The target was a STAS/SEC14 domain-containing protein from Spartinivicinus.

Target sequence: MLEIFPLISDKIIAIEVDGKIEKIDVDRLIKIIDDKLKHHSQLNIFVEMKNFSGIALDALIEELKFALSHFKKFGKKAIVSDKAWIEKAVVISDKLFPSIEVQSFAPEEREKAIEWLAE

Starting minibinder: MPTLEELLERFRREFRSEAPGASPLERARIAQEVADEIAEEAREKAGPEDDELLDEFRFRAYLYAYKQILFPDQ

This is the structural model for those sequences.
């Protein structure tokens, strides 16, 4: 499941991932991003990764179609997680869209992540 | 319970046996199906302590499927 929550900055999309990502999660996220892009030329992403149990195939396809047409609209992505493997996963993920700056943060660094996205 | 590297090696082997001739989207679908099968079999033998290992495996398979669509010649 993917939840969207507010942060102080209107240019930061904040999401929490806990479990499996379904197509309805992706559809809601895309709608929010499209609405924010009416008022901003670039957005940043804040992700709290609690658990990742996979992504439905139709959700993956929809997310990939969106990413291919919009990847230049994103500058920075911060991933907050207590999972040791997430740092390695970030290195792999960063190669998929080189124009997007990606960093991982520990849970106690959550405020540092938000400050980095506001730079 | 298999290690992460054993799960990934099995995933790569089974994907290679099923993927020849497939389009990039079909390769992504095959990758997810192979990963799901492997994870379900491993889950039958796993305890709660293996949750993080299986989550990492699924994410690595997700990235592999993502790569198959973005960089089909790789």
């Amino acid at each position: 499941m993917l939840e969207i929550f507010p942060l102080i900055s209107d240019k930061i999309i904040a999401i929490e991932v806990d479990g499996k990502i379904e197509k309805i999660d992706v559809d809601r996220l895309i709608k929010i991003i499209d609405d924010k892009l009416k008022h901003h030329s670039q957005l940043n992403i804040f992700v709290e990764m609690k658990n990742f149990s996979g992504i439905a195939l139709d959700a993956l396809i929809e997310e990939l179609k969106f990413a291919l047409s919009h990847f230049k609209k994103f500058g920075k992505k911060a991933i907050v997680s207590d999972k040791a493997w997430i740092e390695k996963a970030v290195v792999i993920s960063d190669k998929l869209f080189p124009s997007i700056e990606v960093q991982s943060f520990a849970p106690e660094e959550r405020e540092k992540a938000i400050e980095w996205l506001a730079e | 319970m298999p290690t992460l590297e054993e799960l990934l090696e099995r995933f790569r082997r089974e994907f290679r046996s099923e993927a020849p001739g497939a389009s990039p989207l079909e390769r992504a679908r095959i990758a997810q199906e192979v990963a799901d099968e492997i994870a379900e079999e491993a889950r039958e033998k796993a305890g709660p302590e293996d949750d993080e290992l299986l989550d990492e495996f699924r994410f690595r398979a997700y990235l592999y499927a993502y790569k198959q669509i973005l960089f089909p010649d790789q």

Every structure and every effect on binding described here was a computational prediction, and none was measured.

The first candidate combined E52D, R58S and Y62H in the binder's third helix, and our model suggested that it hindered recognition of the target. In the starting design, E52 had rested against the target's K83 and W85, R58 against its S53, and Y62 against its hydrophobic F52, I55 and L60. All three replacements were smaller, and histidine offers less greasy surface than tyrosine. The model could not place this variant reliably, so no single swap could be blamed.

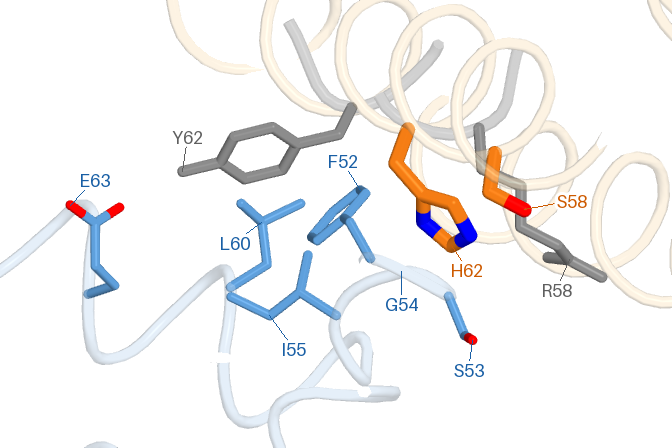
Y62H and R58S near the target's F52, S53, I55 and L60, with old side chains in gray, new ones in orange and target residues in blue. Each close-up shows one of several predicted models, with close polar atoms joined by dashes; the discussion ignores those that don't recur across predictions.

With L70F, the predicted grip on the target was looser than before. The binder's L70, near the end of the third helix, had nestled among the target's L68, L96 and F97. A rigid ring may have suited that spot less well than a branched leucine, though there was no dependable structure to check.

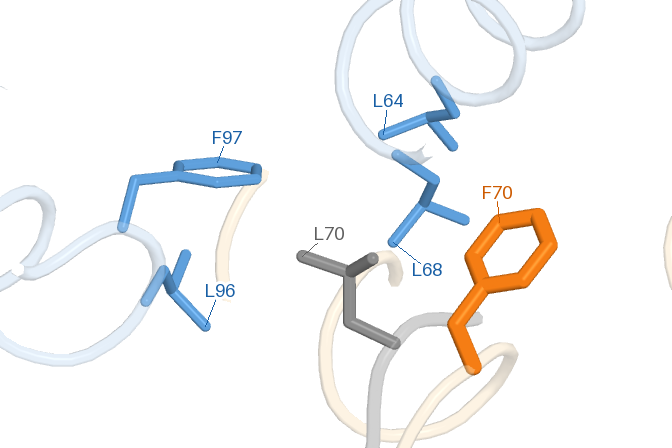
L70F beside the target's L64, L68, L96 and F97.

Predicted binding with I69L, one position earlier, worsened. The binder's I69 had touched the target's L64, and leucine differs from isoleucine only in where it branches. The variant's position on the target was uncertain, leaving the drop unexplained.

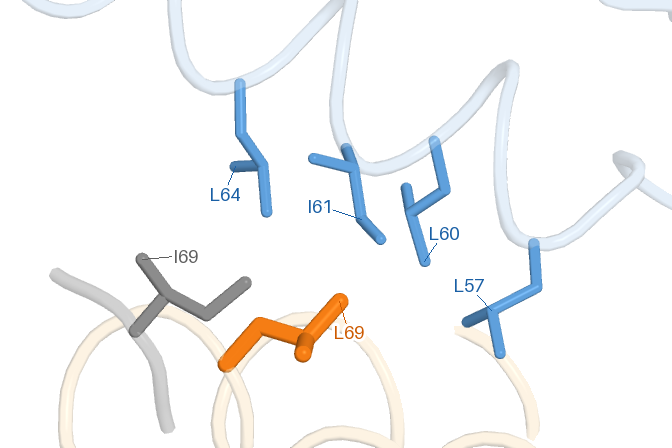
I69L with the target's L57, L60, I61 and L64.

R58K, within the binder's third helix, was predicted to disfavor binding. Lysine kept the positive charge but gave up arginine's broad, flat tip. That shape may have mattered against the target's loop at S53, although no trustworthy arrangement emerged for the lysine version.

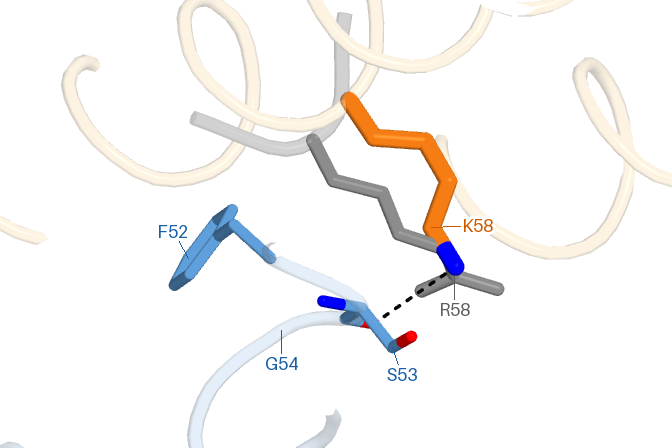
R58K next to the target's F52, S53 and G54.

It seemed from the model that D55W left affinity lower. The binder's D55 had sat against the target's F52, on the same loop. Tryptophan removed a negative charge and added a great deal of bulk, and either could have hurt. Again the complex was too uncertain to read, and the starting sequence remained the best design so far.

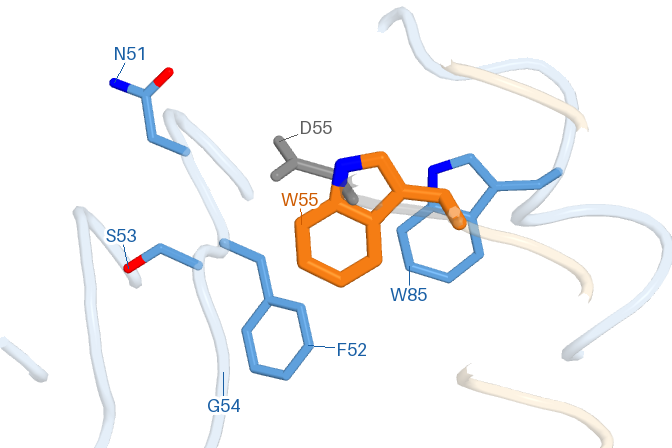
D55W alongside the target's N51, F52, S53 and W85.

Q32L, in the binder's second helix, was worth a look because it greatly improved predicted binding. Glutamine had hydrogen-bonded to the backbone of the target's I55 while leaning on L57 and L60. Leucine lost that bond but packed against all of I55, L57 and L60, so this oily patch apparently preferred a nonpolar partner. Elsewhere, the binder's D55 gained a hydrogen bond to the backbone of the target's F52, and its L70 reached the target's L64. This candidate became the best design so far.

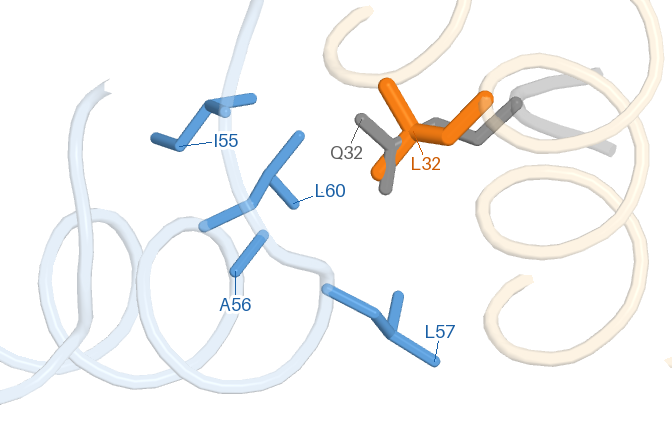
Q32L among the target's I55, A56, L57 and L60.

The next candidate tried I69L again, now on top of Q32L, and our model suggested that it enhanced recognition. Where isoleucine had touched only the target's L64, leucine also reached L60. The binder's L25 picked up the target's L57, although some contacts fell away, including a hydrogen bond from the binder's Y66 to the target's E63. The same swap had hurt earlier, so its value evidently depended on the rest of the binder. It was carried forward.

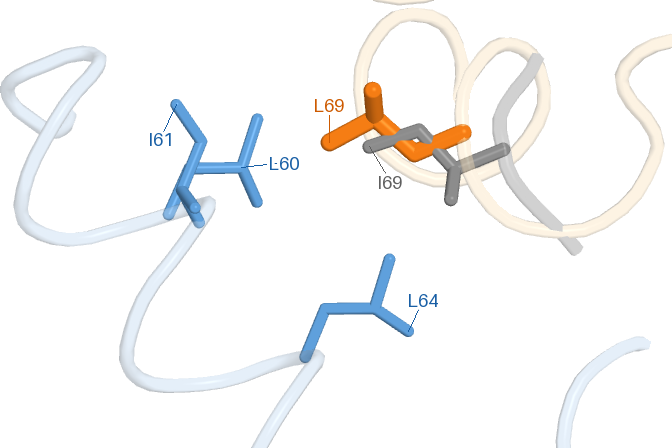
I69L facing the target's L60, I61 and L64.

The variant with E52R, L63F and L69I had a far looser predicted grip than the best design so far. The binder's E52 had formed a salt bridge with the target's K83, and arginine would set one positive charge against another. L63F put a larger ring where leucine had fitted against the target's I92 and L96, and L69I undid the previous gain. Any of these could have contributed, and the model found no convincing placement to help separate them.

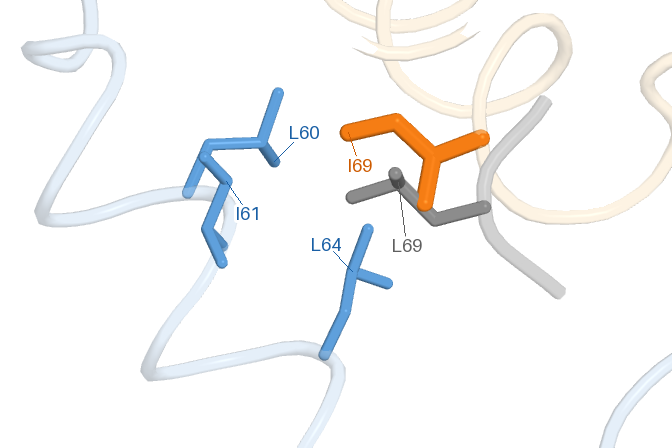
L69I near the target's L60, I61 and L64.

Predicted binding with D55E held about level. Aspartate had contacted the target's N51, F52 and W85, with a hydrogen bond to the F52 backbone. The longer glutamate kept all this and added a salt bridge to the target's K83 and a hydrogen bond to W85. Those additions brought no clear benefit, perhaps because exposed polar groups are already well served by water. The swap was not kept.

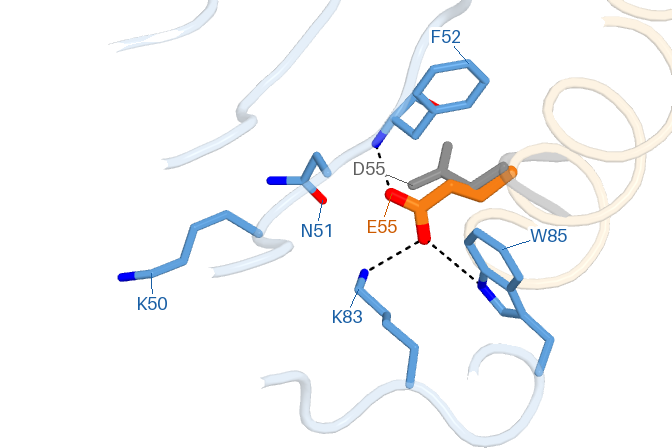
D55E with the target's N51, F52, K83 and W85.

Together, L32Q, D55E and L70F were predicted to disfavor binding strongly. The binder's E55 again paired with the target's K83, but position 32 went back to a polar side chain beside the target's L57. The ring at position 70 left the target's L64 for its F71 and F97, and the binder's Y66 and L69 both slipped off the target's L60. Since D55E alone had been neutral, the other two swaps were the likelier causes.

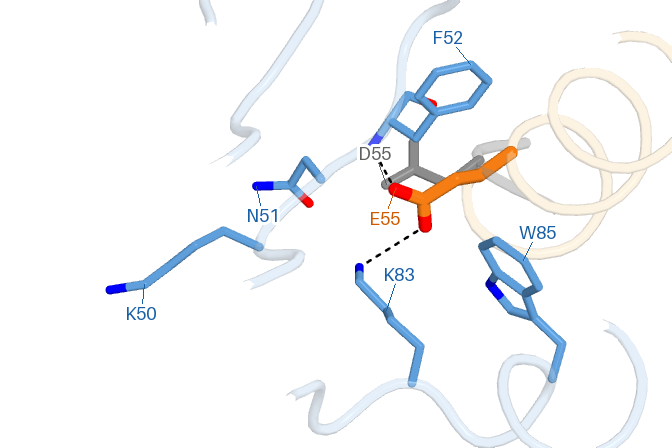
D55E beside the target's K50, N51, F52, K83 and W85.

L69H appeared to leave computed affinity much lower. Leucine had packed on the target's L60 and L64. Histidine hydrogen-bonded to the L64 backbone and touched L64 and L68, but let go of L60. Farther away, the binder's D55 lost its hydrogen bond to the target's F52, and its E52 lost contact with K83. A polar ring on this hydrophobic helix face may have shifted the whole binder, at a cost the new bond could not repay.

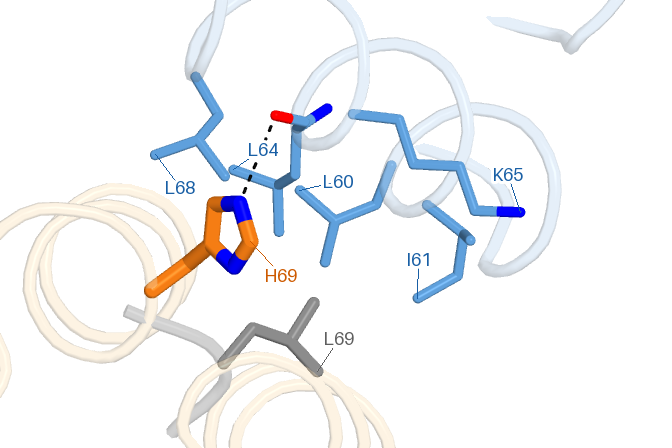
L69H against the target's L60, L64, K65 and L68.

Next came D55E, Y66K and L69I, which together improved predicted binding. The binder's Y66 had lain on the target's L60, L64 and F97. Lysine's carbon chain covered L60, L64 and L96, while its charged tip formed a salt bridge with the target's E63. The binder's E55 bridged to K83 once more, and I69 touched only L64. Earlier results made Y66K a plausible source of the gain, but it was never tested alone. All three swaps went into the new best design so far.

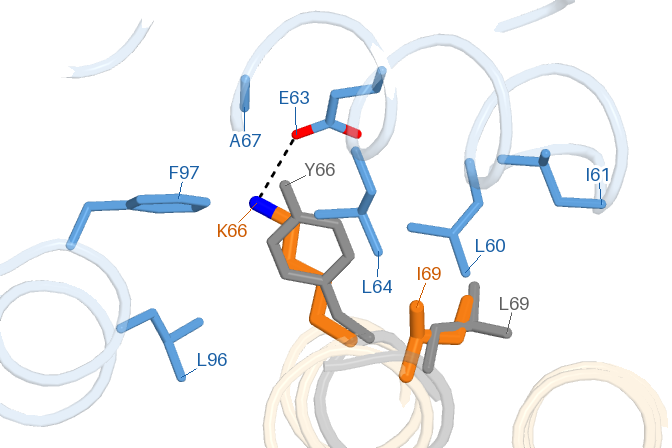
Y66K and L69I near the target's L60, E63, L64, L96 and F97.

The candidate with L25E, E55D and F59L was worth a look because it sharply impaired predicted binding. L25E, in the second helix, put a charge against the target's hydrophobic I61. Shortening the binder's E55 broke its salt bridge to K83. Leucine at position 59 still met the target's F52, W85 and A89, but probably filled that aromatic site less fully than phenylalanine, and the binder's R60 lost touch with the target's I92. The damage could not be assigned to one swap.

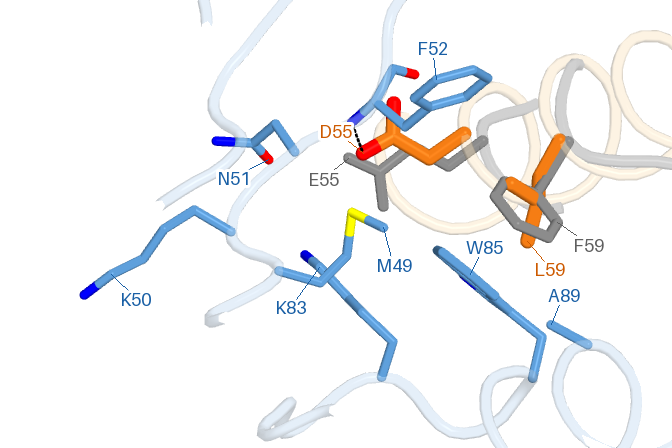
E55D and F59L among the target's F52, K83, W85 and A89.

L70F then returned on its own, and our model suggested that it severely hindered recognition. Leucine had contacted the target's L64, L68, L96 and F97, whereas phenylalanine kept the others but lost L96. Every candidate carrying this swap had fared worse, which pointed to a site where shape mattered more than extra hydrophobic bulk.

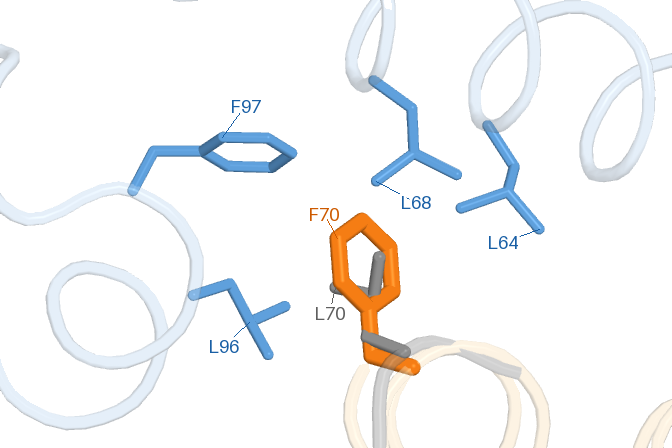
L70F surrounded by the target's L64, L68, L96 and F97.

With E55D, K66Y and F71L, the predicted grip was much looser. The salt bridges to the target's K83 and E63 both disappeared, although the restored tyrosine did hydrogen-bond to E63. In the loop after the binder's third helix, F71 had rested on the target's L96, which leucine only grazed. Lost charge pairing and weaker packing may both have played a part.

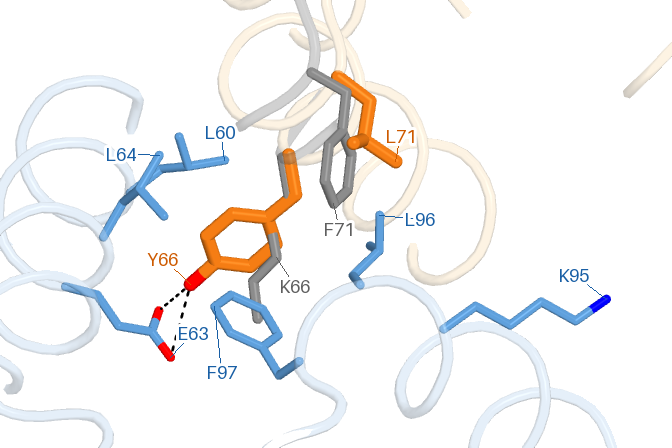
K66Y and F71L near the target's L60, E63, L64, L96 and F97.

Predicted binding with L25Y stayed about the same. Tyrosine touched the target's I61 just as leucine had, suggesting room for a larger side chain but little reward for one. The binder's E55 packed more against the target's F52 and K83, while its R60 came close to the like-charged K88. The swap was left out.

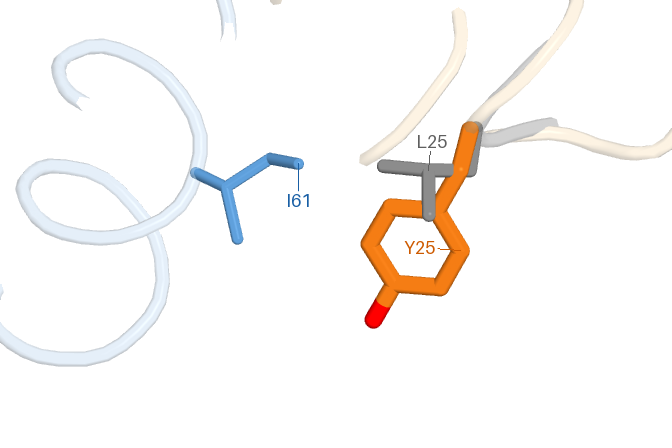
L25Y next to the target's I61.

The best design overall carried Q32L, D55E and Y66K, with position 69 back at its original isoleucine. Its interface was modelled with confidence, and it was predicted to bind far better than the starting design.

Final sequence: MPTLEELLERFRREFRSEAPGASPLERARIALEVADEIAEEAREKAGPEDDELLEEFRFRAYLYAKKQILFPDQ

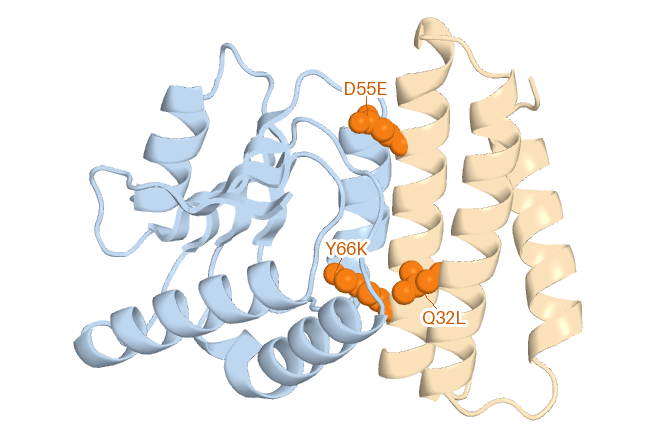
The final complex, with the target in pale blue, the binder in pale orange and the side chains that differ from the start as orange spheres.

For this target, the predictions favored a hydrophobic interface with well-placed charges at its edges. The clearest preference was for leucine over glutamine at binder position 32, against the target's I55 and L57. The binder's third helix carried most of the remaining interface: F59 and Y62 around the target's F52, L63 on its I92, isoleucine or leucine at 69 on its L64, and L70 among its L64, L68, L96 and F97. Just past the helix, F71 rested on the target's L96. The preference for F59, Y62, L63 and F71 was tentative, since they were only changed alongside other residues.

At the edges, the favored design had acidic residues at binder positions 52 and 55 near the target's K83, arginine at 58 by its S53, and lysine at 66, long enough to cross its leucines and reach E63. Position 25 tolerated leucine or tyrosine. The predictions argued against tryptophan at 55, lysine at 58, histidine at 69 and phenylalanine at 70, and against trading hydrophobic packing for a hydrogen bond.